Interviewer: A lone histidine sits among the oily side chains of this site's strands. What protein is it in?

Designer: A thioesterase superfamily protein from Roseobacteraceae, paired here with a 63-residue minibinder. All the structures and outcomes we discuss are computed, and none is measured.

Interviewer: The target sequence is: MRQGRRLSFAVVHAESDFLSELAAGDAVFMETEVLGIGRKSMTFRHRLFRSADGMKTFETMFKCVLLGLEARRAEMVPEDVREKAEAFVADVS

The starting binder is: PPPPRRFRIEITIDLRNGEEIRVTIDADSEEEAKIAMALVANLAVTAALLNGGKKVRFEIKIR

Structure prediction before any mutation:
């Protein structure tokens, strides 16, 4: 991570759907996918499922801006990160 | 409305090198718990992307 500049994704917008209920004692798993890649941003979807029956209980879309922590401004998504994000695209079908 | 409920969320994050990270979060509502889980997941995934990561899976227990 340390290469003379420090980068971080900051969530700047979220859209959430609250679906099936969760209770104490439930086990859950989460799946994440990249929905889109902009010049200085990425959009992620996170889906939460109950382990017992696979029911989706929550879904959210996060718009994230890539920040240069030293420059304190939005930065272009590096090409290597862009390529990895495309390979990271969901296999959850 | 009923009194606020407190959720305790235990998240186990499996890293690419076989390492595990355990995170504990307290939330006062189901909605806050769900958002908190997504934020932790987003942090883990974005850190993996910046460090040469791959798909990340989580196991989460709610108490």
């Amino acid at each position: 991570m340390r290469q003379g500049r420090r980068l971080s994704f900051a969530v700047v917008h979220a859209e959430s759907d609250f679906l099936s209920e969760l209770a104490a004692g439930d086990a859950v798993f989460m799946e994440t996918e990249v929905l889109g890649i902009g010049r200085k941003s990425m959009t992620f979807r996170h889906r939460l499922f109950r382990s017992a029956d696979g029911m989706k209980t929550f879904e959210t879309m996060f718009k994230c801006v890539l920040l240069g922590l030293e420059a304190r401004r939005a930065e272009m998504v590096p090409e290597d990160v862009r390529e990895k994000a495309e390979a990271f695209v969901a296999d959850v079908s | 409305p009923p009194p606020p409920r407190r959720f305790r969320i235990e998240i186990t994050i499996d890293l690419r090198n076989g390492e595990e990270i355990r995170v504990t979060i307290d939330a006062d509502s189901e909605e806050e718990a769900k958002i908190a889980m997504a934020l932790v997941a987003n942090l883990a995934v974005t850190a993996a992307l910046l460090n040469g990561g791959k798909k990340v899976r989580f196991e989460i227990k709610i108490r």

Designer: It meets the target mainly through its first helix and third strand. Each trial mutates the best binder so far, the baseline, and is compared with it.

Interviewer: Binder L39, on the helix, rests against target F62. Does L39E make a better binder?

Designer: No, they're predicted to be on par. Glutamate still reaches target F62, perhaps through its carbon stem.

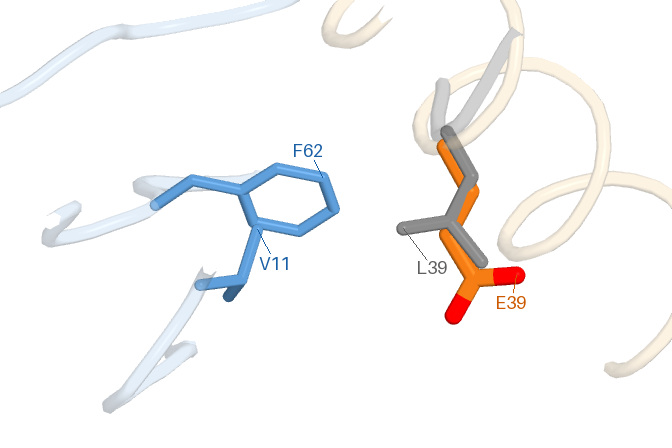
L39E, with the old side chain gray, the new one orange, and target V11 and F62 blue. In every panel, a dashed line is a polar contact in that particular model; the text counts only contacts that most of the models share.

Interviewer: Would you keep A38D/L39Y/I62Y? A38 touches target H46 and F62, L39 touches target F62, and I62, on the strand, meets target L22 and V28 while pairing backbones with G25 and D26.

Designer: Drop it; predicted binding suffers badly. No reliable pose emerges. Buried charge or crowding could be responsible, but the mutations can't be separated.

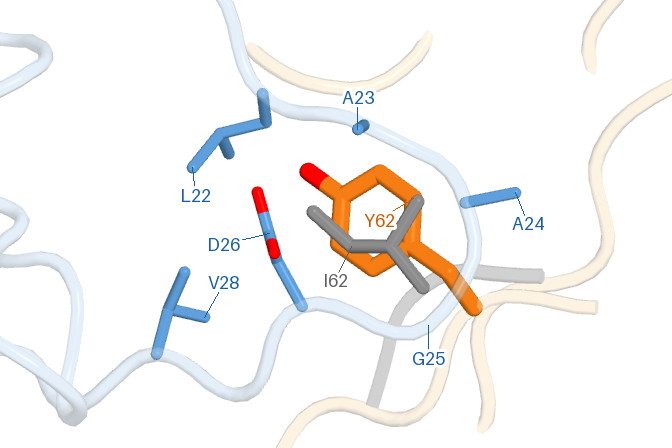
I62Y beside target L22, G25, D26 and V28.

Interviewer: Is E30Y/M37A/A38L stronger? Along the helix, E30 contacts target E21 and L22, M37 contacts target L48, and A38 faces target H46 and F62.

Designer: No, it's predicted to be far weaker, again without a dependable pose. Both triple mutants enlarge binder A38, hinting at limited room there without proving it.

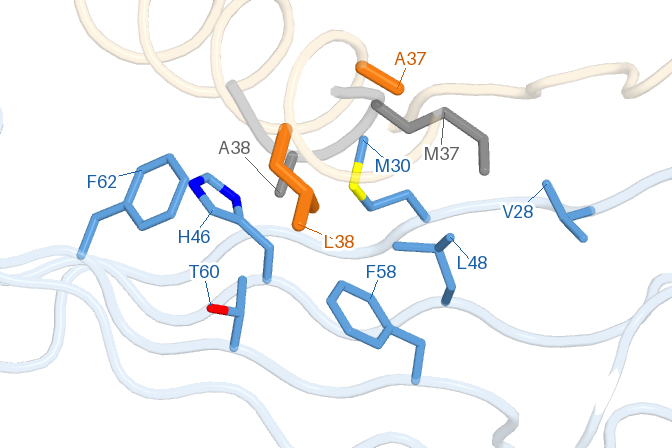
A38L and M37A near target M30, H46, L48 and F62.

Interviewer: Binder E31 lies against target F18. Does E31V damage binding?

Designer: It doesn't; modelled binding is stable. Valine keeps that contact, so the charge seems dispensable.

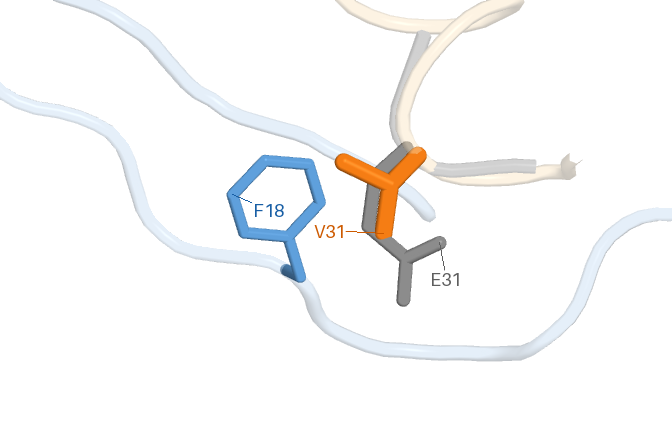
E31V beside target F18.

Interviewer: Is I35W/T46M/E59V better? I35 touches target F18, T46 touches target F9 and F44, and E59 grazes target V28.

Designer: No, the predictions are level. W35 moves to target A14 and F62, and M46 adds target M42 and L66. Binder L50 loses target L7 and F9, so gains and losses may cancel.

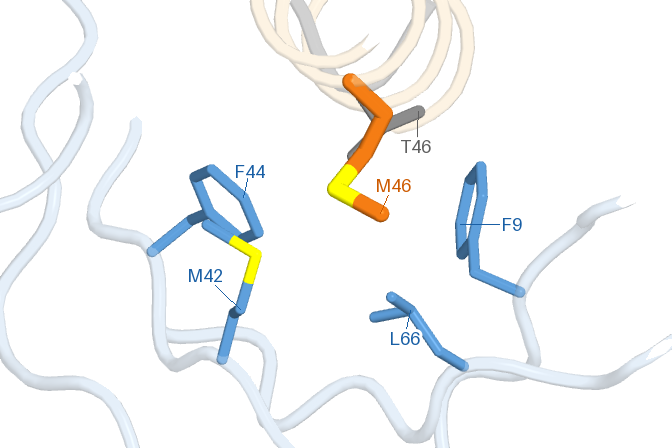
T46M among target F9, M42, F44 and L66.

Interviewer: Binder K54, in a loop, has no lasting target contact. Keep K54M or drop it?

Designer: Either way; predicted binding doesn't shift. Methionine only brushes target F88, probably too lightly to matter.

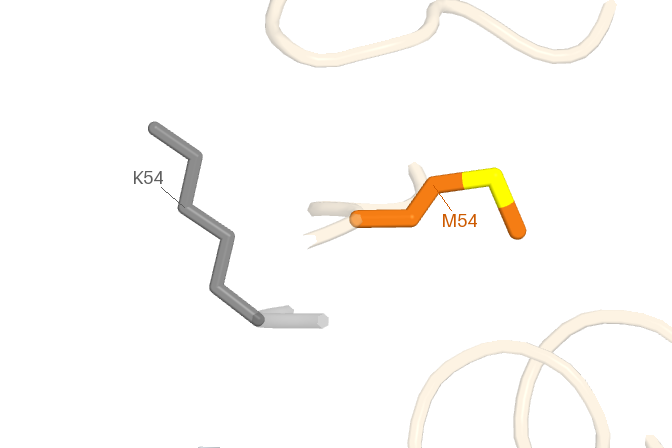
K54M, with the old binder overlaid on the new pose and no target residue near enough to draw.

Interviewer: Its neighbor K55 leans on target F88. Is K55V stronger?

Designer: No, it's expected to bind about as well. Valine hardly reaches that ring, suggesting the lysine's contact contributes little.

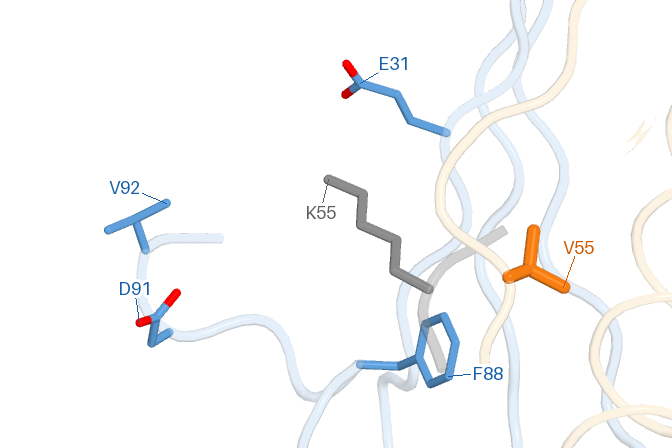
K55V near target E31, F88, D91 and V92.

Interviewer: Back at the leucine touching target F62, does L39I harm binding?

Designer: It doesn't; computed binding holds. Isoleucine keeps the contact, as glutamate does, so the position looks tolerant. The starting design remains the baseline.

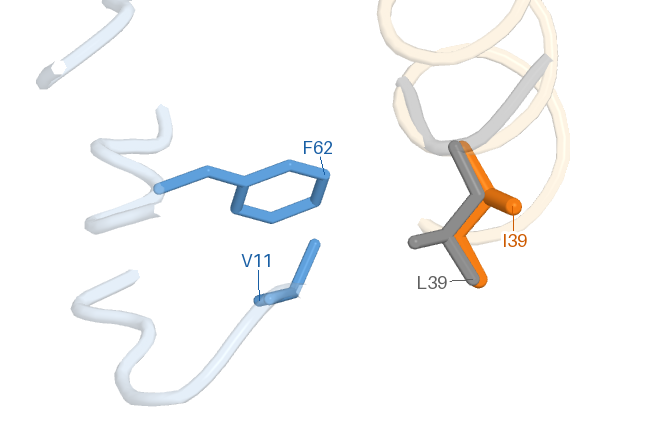
L39I beside target V11 and F62.

Interviewer: Is M37L/K55D/E59F better? M37 meets target L48, K55 meets target F88, and E59 skims target V28.

Designer: Yes, it's the better binder in the prediction, and all three mutations enter the baseline. L37 touches target M30 as well as L48, D55 grazes target F88 and V89, and F59 meets target S93. Leucine may fit its oily patch better, but no single mutation can take the credit.

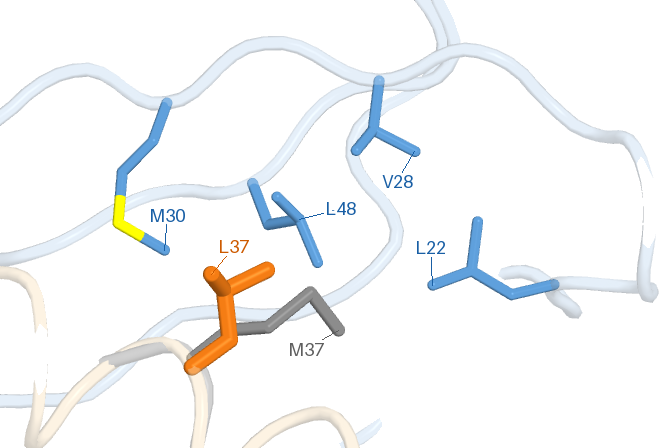
M37L among target L22, V28, M30 and L48.

Interviewer: Would you keep D55P, replacing the aspartate that grazes target F88 and V89?

Designer: Drop it; predicted binding suffers. Proline makes fuller contact with target F88, so packing doesn't explain the loss. It may constrain the loop awkwardly.

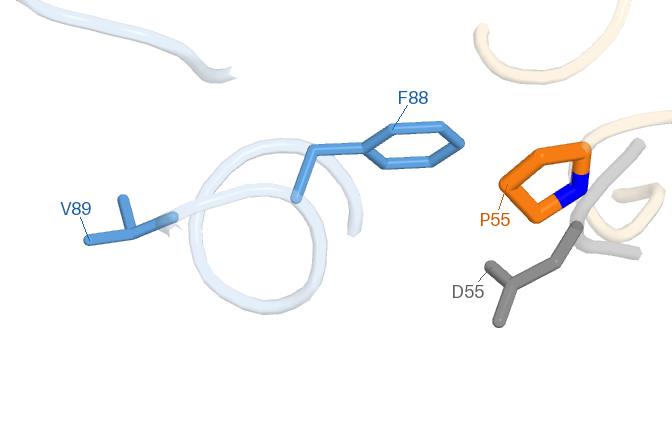
D55P beside target F88 and V89.

Interviewer: On the binder's strand, R57 forms a salt bridge with target D91. Is R57I stronger?

Designer: No, it's modelled as weaker. Isoleucine makes no lasting contact, and binder V45 loses target F44. The missing charge pair is the likely cause.

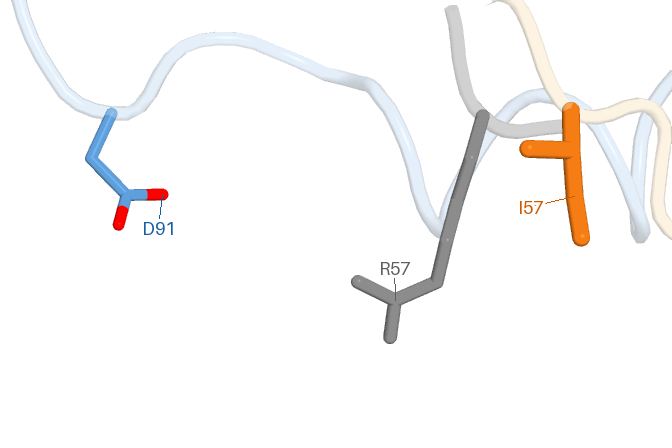
R57I with target D91.

Interviewer: Does K34S/F58V/K61Q damage binding? K34 touches target F18, L22, T57 and F58 and hydrogen-bonds to the backbones of S20 and T57. Binder F58 has a backbone hydrogen bond to target S93, and binder K61 has no steady partner.

Designer: It does; predicted binding suffers greatly. S34 retains only target F18 and F58, V58 loses contact, and Q61 brushes target D26. Losses at binder positions 34 and 58 could both contribute.

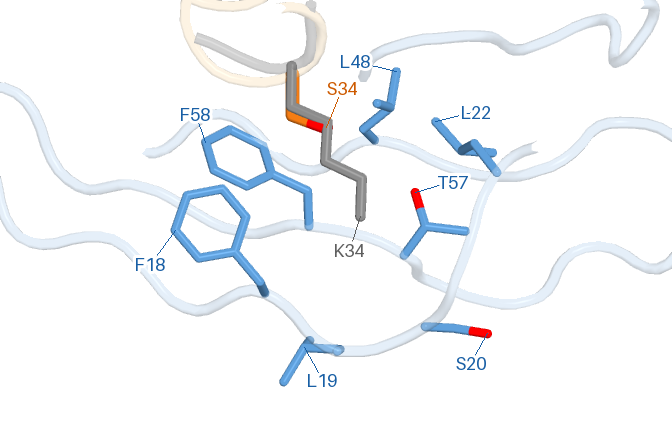
K34S near target F18, S20, L22, T57 and F58.

Interviewer: Binder L49, late in the helix, nestles among target F44, K84, A85 and F88. Is L49P better?

Designer: No, it's predicted to be a far poorer binder. Proline holds none of those contacts, and the pose shifts. It probably both vacates a hydrophobic pocket and distorts the helix, since it cannot donate a backbone hydrogen bond.

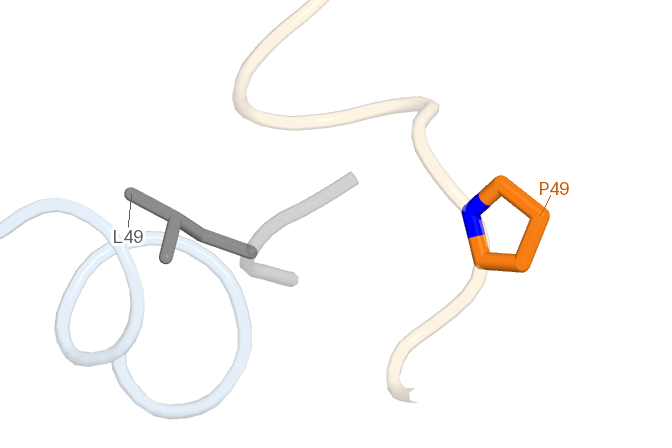
L49P, with the old binder overlaid on the new pose and no target residue near enough to draw.

Interviewer: Next door, binder A48 just reaches target K84. Keep A48R or drop it?

Designer: Drop it; computed binding suffers. Arginine also only grazes target K84, so the contacts explain little, though the two positive charges may repel.

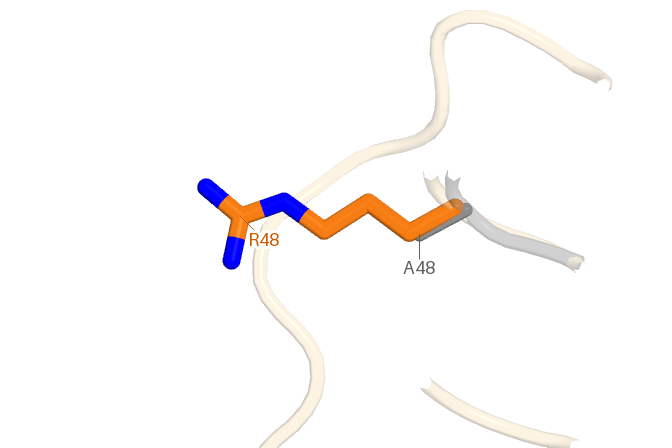
A48R, with no target residue close enough to show.

Interviewer: Is E30S/N42Q/F58V stronger? E30 contacts target E21 and L22. N42 hydrogen-bonds to that lone histidine, target H46, and touches target F62. Binder F58 has its backbone bond to target S93.

Designer: No, it's predicted to be much weaker. S30 hydrogen-bonds to target E21 and L22, and Q42 keeps the histidine bond while adding target F44. However, binder T46 loses target F44, and binder E31 nears the like-charged target E21. Either might hurt, as might F58V, which is shared with another large loss.

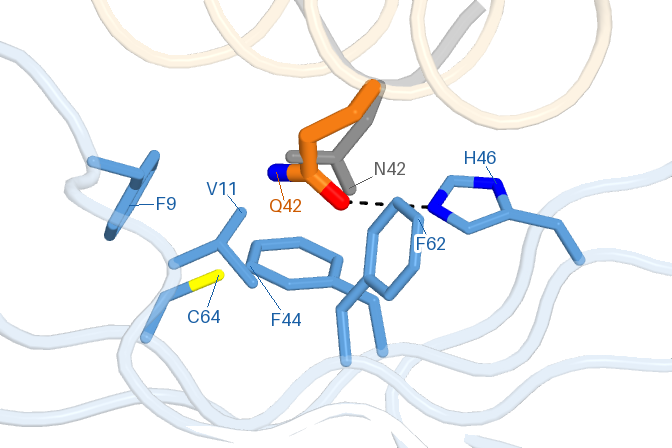
N42Q among target F9, F44, H46 and F62.

Interviewer: Does K34A alone damage binding? That lysine lies along target F18, L22, T57 and F58 and bonds to the target backbone.

Designer: It does; modelled binding suffers. Alanine keeps only target F58, and binder E30 loses its packing against target L22. A methyl group seems too small for this space.

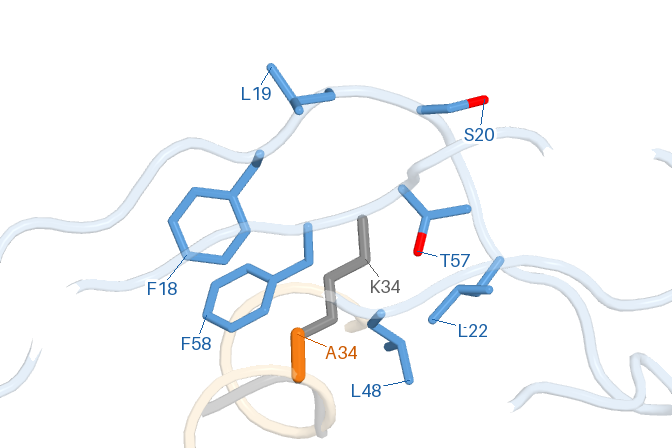
K34A near target F18, S20, L22, T57 and F58.

Interviewer: Is K34S/L37A/K61Q better? It replaces the same lysine, the leucine against target M30 and L48, and the unengaged binder K61.

Designer: No, it's poorer in the prediction. S34 touches only target F58, A37 scarcely reaches target M30, and Q61 skims target D26. Shrinking two helix side chains probably leaves oily surface uncovered.

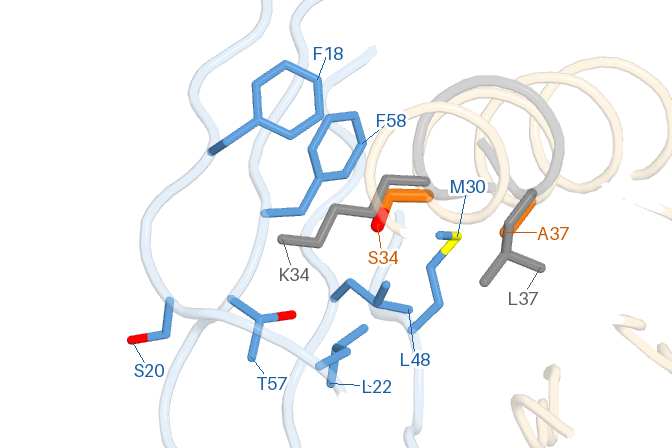
K34S and L37A near target F18, M30, L48 and F58.

Interviewer: In this baseline, binder I35 touches target F18 and F58. Would you keep I35V?

Designer: Either way; expected binding doesn't shift, and the baseline stays. Valine keeps both contacts, so the extra carbon seems unnecessary.

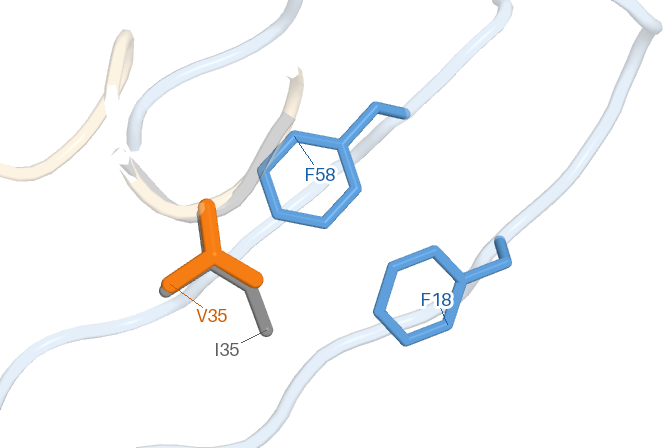
I35V beside target F18 and F58.

Interviewer: Is K34L stronger? Again, the lysine contacts target F18, L22, T57 and F58, with hydrogen bonds to the target backbone.

Designer: Yes, it's predicted to be stronger and becomes the baseline. Leucine gives up the hydrogen bonds but sits against target F18 and F58. Binder A38 gains target F58 as binder I35 loses it, and binder I60 gains target M30. Given alanine's result, nonpolar bulk against those rings seems to matter most. Lysine's stem supplies some, while leucine likely does so without the cost of burying a charge.

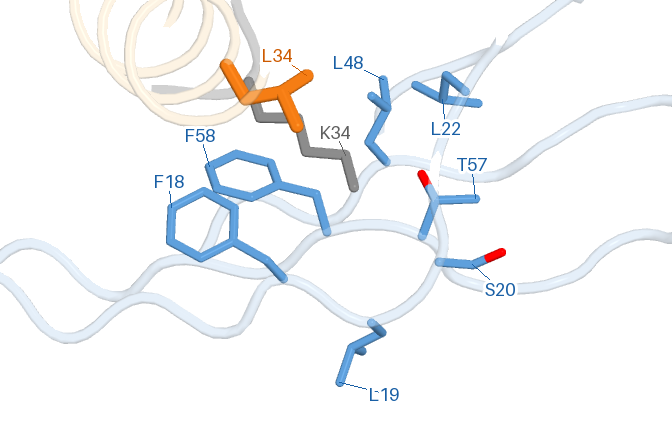
K34L near target F18, S20, L22, T57 and F58.

Interviewer: Which design is best overall?

Designer: The one carrying K34L/M37L/K55D/E59F, predicted to bind far better than the start, with a confidently modelled interface: PPPPRRFRIEITIDLRNGEEIRVTIDADSEEEALIALALVANLAVTAALLNGGKDVRFFIKIR

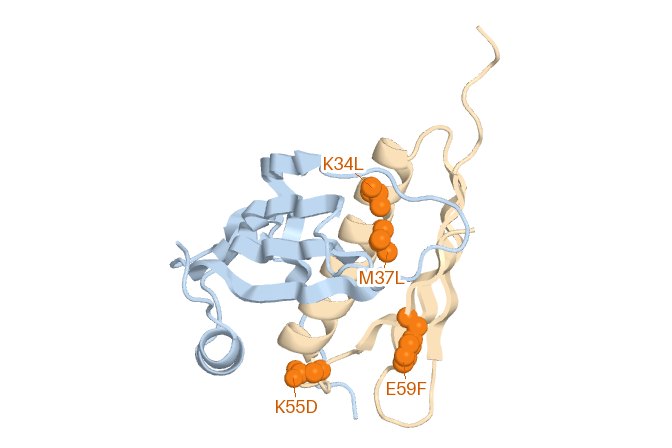
The final complex, with the target pale blue, the binder pale orange, and side chains that differ from the start as orange spheres.

Interviewer: What does this target want from a binder?

Designer: The predictions favor a largely hydrophobic helix face across its strands. That means leucine at binder position 34 against target F18 and F58, leucine at 49 against target F44, K84 and A85, and probably leucine at 37 against target M30 and L48. Binder N42 gives target H46 a polar partner, and binder I60 and I62 cover target V28, though none of these three is tested alone. Arginine is favored at binder position 57, probably for its reach to target D91.

Binder positions 31, 35, 39 and 54 tolerate the single mutations tried. The predictions disfavor small side chains at 34, proline at 49 or 55, and arginine at 48. Enlarging binder A38 or replacing binder F58 with valine also looks risky, although that evidence comes only from combined mutations.